# Fitting a helical minibinder to a cyclic nucleotide-binding protein

The surface covered by this binder was a broad, mostly hydrophobic patch, where aromatic and aliphatic side chains from several helices met those of neighbouring strands, with charged residues around the rim. It belonged to a cyclic nucleotide-binding domain-containing protein from the Bacteroidota/Chlorobiota group.

Target sequence: MGKIQYYLKNNTRIADEHIGQISRCFRLQHVKKNTLLLSEGETCKDLYFVHRGSIRTYFVTARGQEKTRHIAFENAIITSISSFISQKKSTEFVETLENSELYAINHKDFYQLLSDIPLWEKYYRLFLESTYLCQNQKIENRITLSAKQRYDKLMSEEPIYIQRLSNRILASYLDITQETLSRLKSK

Starting binder sequence: SSKSSREEVIEDLRGLIIFIAFMIFFMRPILKILKKSGGSPEAIRAIEKELESMEREVERLEDELEELL

Backbone model:
């Protein structure tokens, strides 16, 4: 039995009948680097699966500073989650960081898939809980850790962020200046 | 007109890739929390093994899809 057949057998109670539905609900998009998929003040209609490339979500403060909240690389999901869930106006921008191949799903179809695929709904709930915990930890780290400690922690836990992101994006993610980041990297 | 056999395989591969990639994406934060909280080494290793297997399968399916496109 091949790996695909084995995987389907272990997870198929729902997957076989829904594979076509998943394929039809997601729309392939080719998006150039630095494209805004969503601006603040717009309602987020879509959730993105990153097949190739990278995307971030970010805020712009009253002083004009960008603060990156989330970054997604290949095989990850990203959206303006508060706006997507509530269907209210977003406080975030959604932007590609490199030329990307994305699968987009609209709000209606995404929730229909969750309703039709209980295993996805279970793991989506666990994902939301985990994301909440991670965001709380990021807030706590900003309060309790130095810029160096936050940089070192990111290097240890998610080195791909440091390897793949420009200094501008990385600094906005760590909530430090580019000058501070340059000093941290030079050591 | 009706879909060719090739088009049906492409649709199935895309659906499978997306399904497995969502499962991987949902599971990674759980593993990270278990490692941080000192979860059972056996449970952590089992989840790691499953994630590695799913990651390899997605790569294989993506290669297969690319050959057909």
């Amino acid at each position: 039995m091949g790996k695909i057949q084995y995987y389907l057998k272990n997870n198929t109670r729902i997957a076989d009948e829904h594979i076509g539905q998943i394929s039809r609900c997601f729309r392939l998009q080719h998006v150039k680097k630095n494209t805004l998929l969503l601006s603040e003040g717009e309602t987020c209609k879509d959730l993105y699966f990153v097949h190739r490339g990278s995307i971030r979500t970010y805020f712009v403060t009253a002083r004009g500073q960008e603060k990156t909240r989330h970054i997604a690389f290949e095989n990850a999901i990203i959206t303006s989650i508060s706006s997507f869930i509530s269907q209210k106006k977003s406080t975030e921008f959604v932007e590609t960081l490199e030329n990307s191949e994305l699968y987009a799903i609209n709000h209606k179809d995404f929730y229909q898939l969750l309703s039709d695929i209980p295993l996805w709904e279970k793991y989506y709930r666990l994902f939301l809980e985990s994301t909440y915990l991670c965001q709380n930890q990021k807030i706590e780290n900003r309060i309790t850790l130095s810029a160096k400690q936050r940089y070192d922690k990111l290097m240890s836990e998610e080195p791909i962020y440091i390897q793949r992101l420009s200094n501008r994006i990385l600094a906005s993610y760590l909530d430090i200046t580019q000058e501070t980041l340059s000093r941290l990297k030079s050591k | 007109s009706s879909k060719s056999s090739r088009e049906e395989v492409i649709e199935d591969l895309r659906g499978l890739i997306i399904f497995i990639a969502f499962m991987i994406f949902f599971m990674r934060p759980i593993l990270k929390i278990l490692k941080k909280s000192g979860g059972s080494p056996e449970a952590i290793r089992a989840i790691e093994k499953e994630l590695e297997s799913m990651e390899r399968e997605v790569e294989r399916l993506e290669d297969e899809l690319e050959e057909l496109l």

The binder had 69 residues, and its first helix made most of the contacts. Each round mutated the best design so far, the incumbent, and was compared with it. Every structure and outcome here was computed, and none was tested in the laboratory.

## Round 1: I18K

We began with binder I18, which lay against the target's I22, F26 and Y103, and replaced it with lysine. The variant was predicted to bind more weakly. It had no reliable pose from which to read contacts, but putting a charge among those nonpolar groups was probably costly.

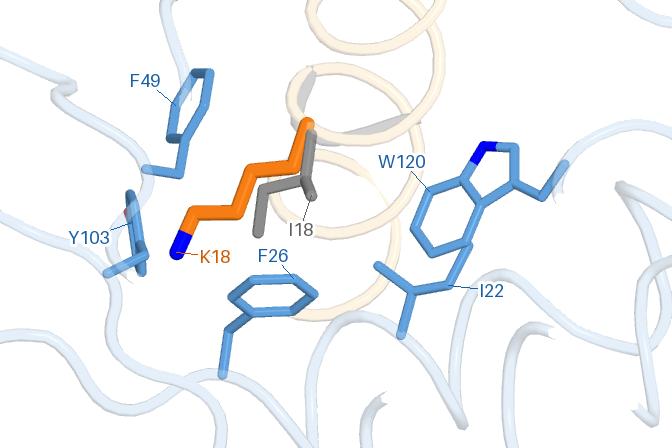
I18K laid onto the earlier design's pose near target I22, F26 and Y103, with the old side chain gray, the new one orange and target residues blue. Throughout, dashed lines are the polar contacts of just the one model drawn; a bond that most other predictions lack is treated as absent in the text.

## Round 2: I18S and E62R

The same isoleucine now became serine, while E62, on the second helix and touching target H51, became arginine. Predicted affinity fell, and again the binder could not be placed with confidence. A small polar serine may have left the hydrophobic spot poorly covered, though the arginine could have shared the blame.

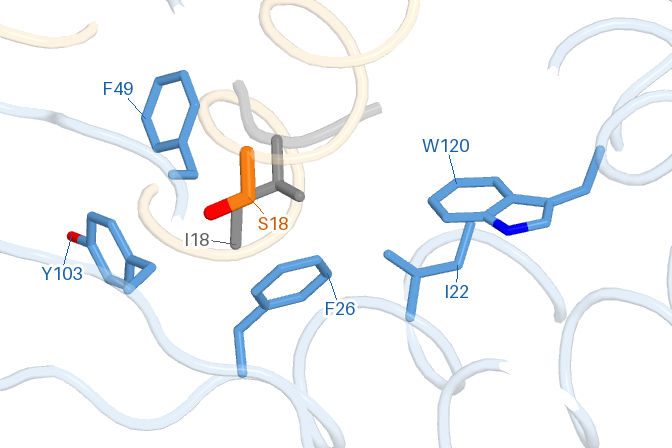
I18S near target I22, F26 and Y103.

## Round 3: R56K

Binder R56 sat close to target K3, a like charge, and was exchanged for lysine. Predicted affinity held about level, so the starting design remained the incumbent. The lysine kept the positive charge and made no lasting contact with the target.

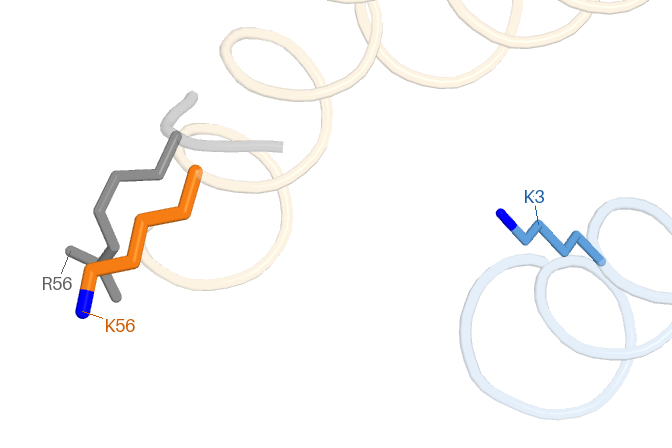
R56K beside target K3.

## Round 4: F26H and L61V

The binder's own F26 rested among target I77, Y123, Y124 and F127, whereas its L61 only grazed target I4. With histidine and valine in their places, the design was predicted to bind more weakly. No dependable pose emerged. I would suspect the polar histidine in such an oily pocket, but the mutations were not separated.

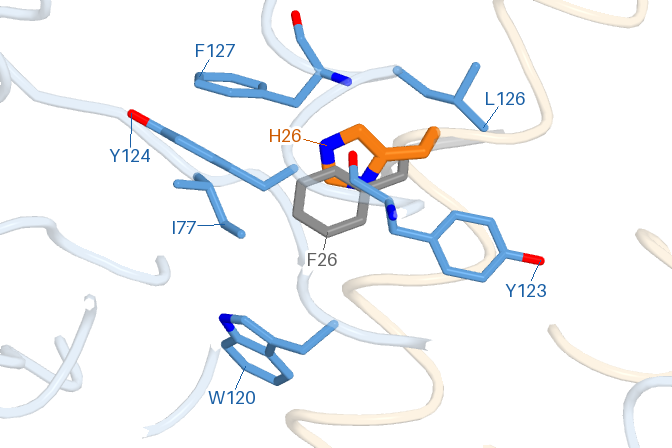
F26H among target I77, Y123, Y124 and F127.

## Round 5: E62M

Here the glutamate against target H51 was mutated on its own, to methionine. That made little difference to predicted binding, and it was not kept. The methionine merely brushed H51. Elsewhere, binder K36 gained a salt bridge to target E157, and binder R14 lost its packing against target Y103.

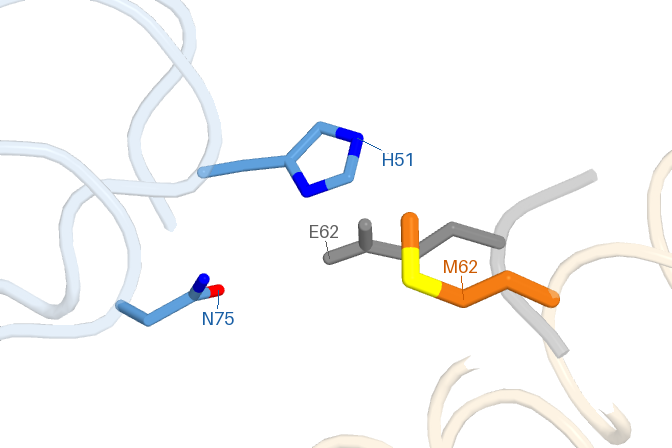
E62M near target H51 and N75.

## Round 6: R56D

We returned to the arginine near target K3 and reversed its charge. Once more, predicted affinity stayed about where it was, and the incumbent stood. The aspartate found no steady partner, and binder R14 again lost its packing on target Y103. The apparent repulsion at position 56 had probably cost little.

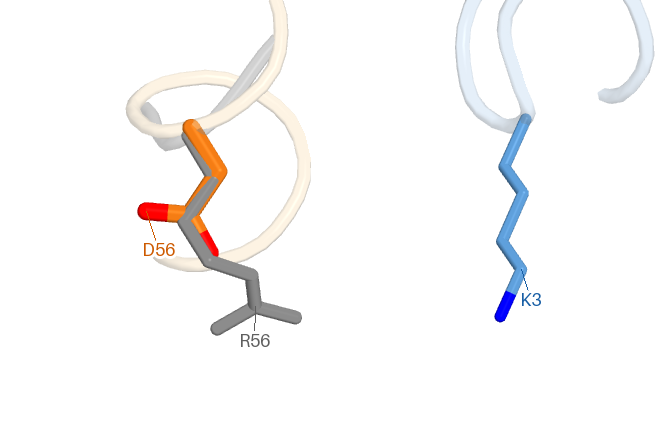
R56D beside target K3.

## Round 7: I20Y

Binder I20, on the first helix, had no consistent contact with the target. When it became tyrosine, predicted affinity rose, and we had a new incumbent. The ring reached target T12, while binder V9 picked up target M1 and binder E62 left target H51. The longer side chain may have extended the interface at its edge.

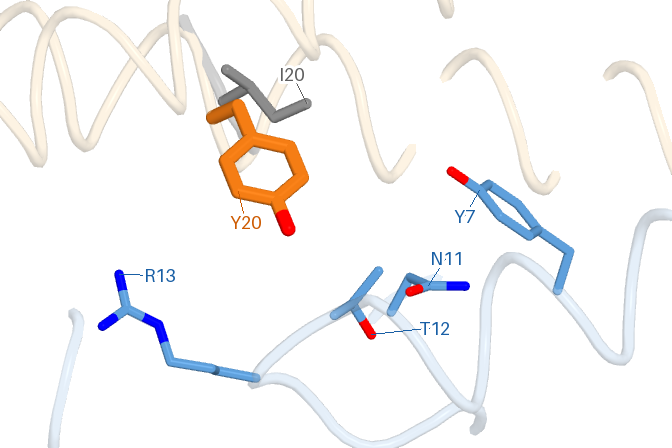
I20Y near target Y7, N11, T12 and R13.

## Round 8: F25A

Next, binder F25, which leaned on target A76, I77 and F127, was cut back to alanine. This design was predicted to bind more tightly and became the incumbent. The alanine nestled against target F49 and I77, so perhaps the ring had been holding the helix away from the strands.

Binder K36 also moved away from the like charge of target K153. Notice that binder Y20 lost its contact with T12, so that contact was not a fixed feature of the interface.

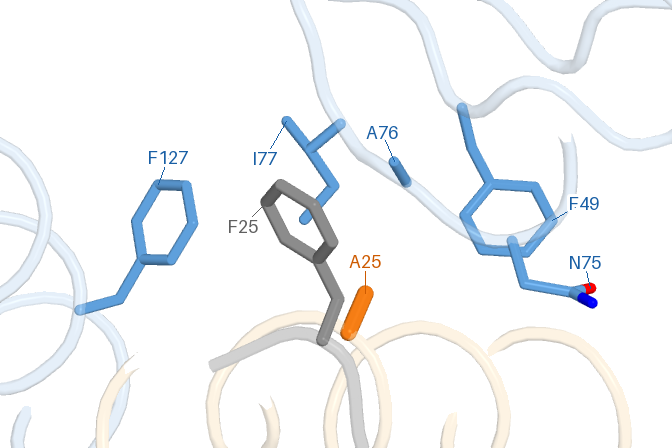
F25A near target F49, A76, I77 and F127.

## Round 9: I18P

Back at position 18, the isoleucine against target I22, F26 and Y103 was changed to proline. Predicted affinity rose, and the mutation was carried forward.

Proline kept the contacts with target F26 and Y103. Binder L16 now reached target I22, and binder F19 added target F26 and L113. In exchange, binder E11 lost its backbone hydrogen bond to target S23, and binder P29 and I30 parted from target F127 and L126, respectively.

Proline usually disturbs a helix, but here it may have reseated the neighbouring residues. Unlike lysine and serine, it also kept this position nonpolar.

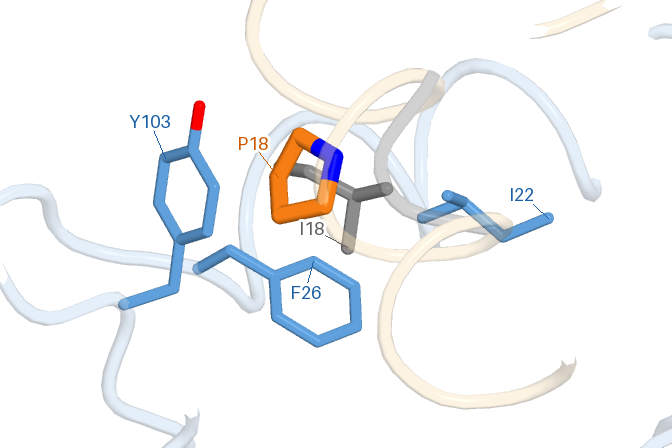
I18P near target I22, F26 and Y103.

## Round 10: E11R and A21F

Binder E11, by now just skimming target S23, became arginine, and A21, which touched target F49, became phenylalanine. Together they gave a design predicted to bind more tightly, which took over as the incumbent.

The arginine stayed marginal at S23, while the new ring spread across target F49, H51 and Y103. Aromatic packing was a plausible explanation, although neither mutation was tried alone.

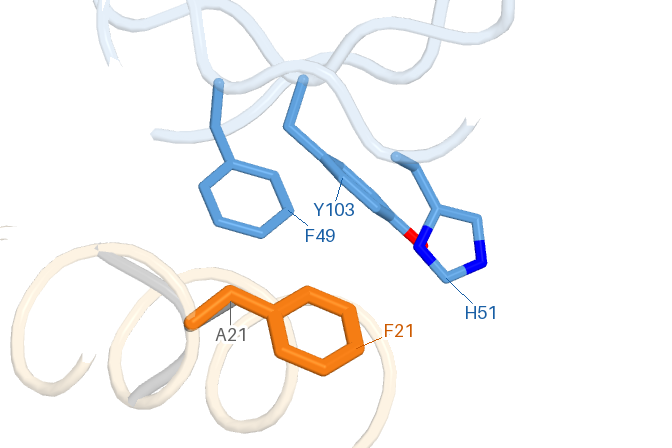
A21F against target F49, H51 and Y103.

## Round 11: R60E

Binder R60 lay near another positive charge, target R13, and was switched to glutamate. Predicted affinity was essentially unchanged, and the arginine stayed.

The glutamate packed against target Y7 and hydrogen-bonded to it. Target R13 also gained packing from binder Y20, a salt bridge from binder E50 and a hydrogen bond from binder S53. These additions did not account for the flat result, though exposed polar contacts often gain little over contacts with water.

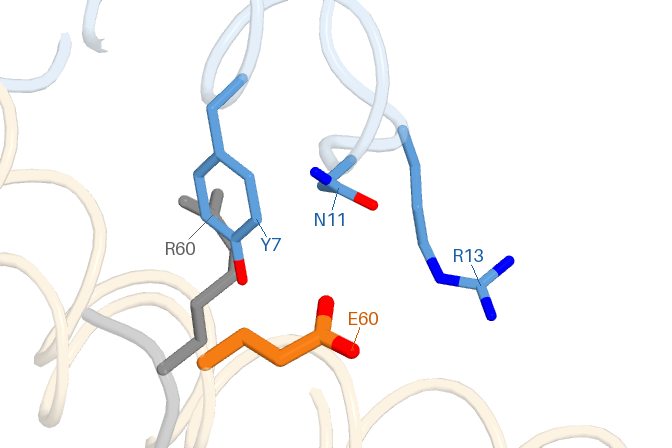
R60E near target Y7, N11 and R13.

## Round 12: I33F

Further along the first helix, I33 touched target S130, L133 and C134. With phenylalanine there, the design was predicted to bind about as well as the incumbent and was set aside. The ring retained only L133, which suggested a site tolerant of different hydrophobic shapes.

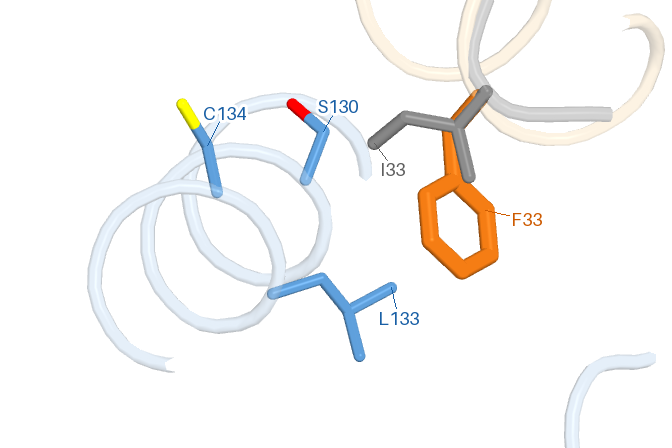
I33F near target S130, L133 and C134.

## Round 13: D12E

Binder D12, resting against target I19, was lengthened to glutamate. Predicted binding hardly moved, and the incumbent was retained. With the same charge and the same partner, the extra methylene apparently offered nothing new.

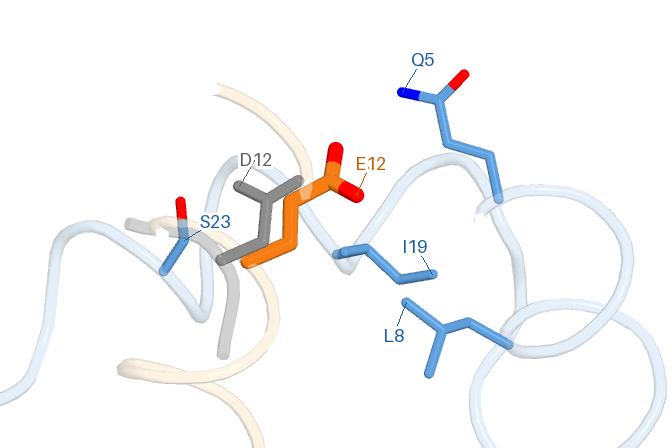
D12E near target L8, I19 and S23.

## Round 14: G15V

Binder G15 made only glancing contact with target I22, S23 and F26, and was replaced by valine. Predicted affinity fell sharply, so the glycine stayed.

The valine pressed against target I22 and S23, and the pose shifted. Binder D12 lost target I19, and binder L16 and F19 both lost target I22. The glycine had probably allowed a close approach that left no room for a branched side chain.

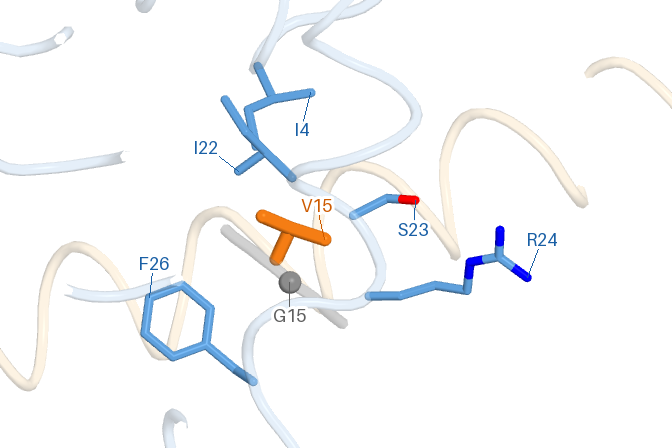
G15V near target I22, S23 and F26.

## Round 15: F26M

Binder F26, by now surrounded by target I77, F110, W120, Y123, Y124 and F127, was mutated to methionine. The variant came out about even in predicted affinity and did not displace the incumbent.

Methionine kept all those partners except F110. Binder Y20 gained a hydrogen bond to target T12, binder A25 reached target A76, and binder E50 formed a salt bridge with target K122. The pocket seemed to accept a sizeable nonpolar group even without a ring.

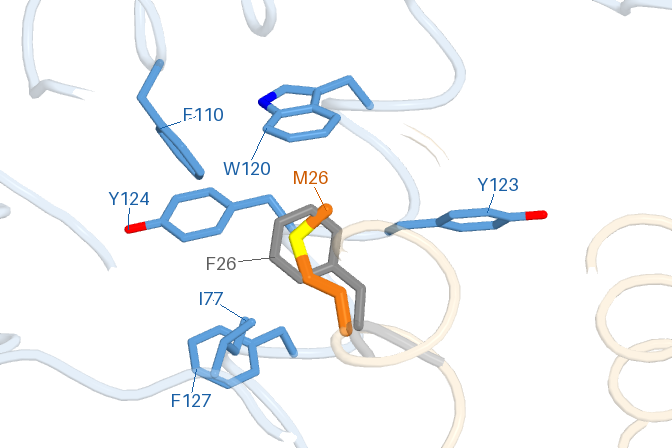
F26M among target I77, F110, W120, Y123, Y124 and F127.

## What this target wanted

The best design was the one from round 10, carrying E11R, I18P, I20Y, A21F and F25A. It was predicted to bind far more tightly than the starting design, with a confidently modelled interface.

Final binder sequence: SSKSSREEVIRDLRGLIPFYFFMIAFMRPILKILKKSGGSPEAIRAIEKELESMEREVERLEDELEELL

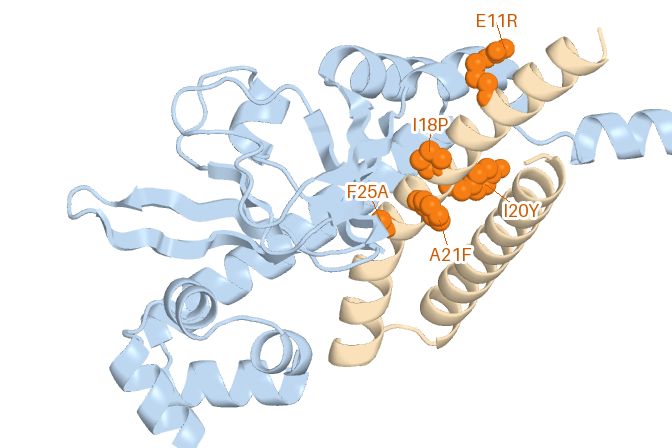
The final complex, with the target pale blue, the binder pale orange and the side chains that differ from the start as orange spheres.

The predictions favored a hydrophobic face on the binder's first helix. Its F19, F22, M23 and F26 gathered around target W120, with F22 also reaching the strands at F49, I77 and Y103, although only position 26 of that group was mutated. Phenylalanine or methionine served there, and isoleucine or phenylalanine at position 33.

Size had to suit each site. The favored binder had glycine at 15, a compact nonpolar proline at 18 and alanine at 25, with tyrosine at 20 and, as part of a double mutation, phenylalanine at 21.

The predictions argued against bulk at binder position 15, a large ring at 25 and lysine at 18, and less certainly against serine at 18 or histidine at 26. Changing the rim charges at binder positions 56, 60 and 62 one at a time brought no clear gain. Above all, the predictions favored a close, nonpolar fit through the centre of the patch.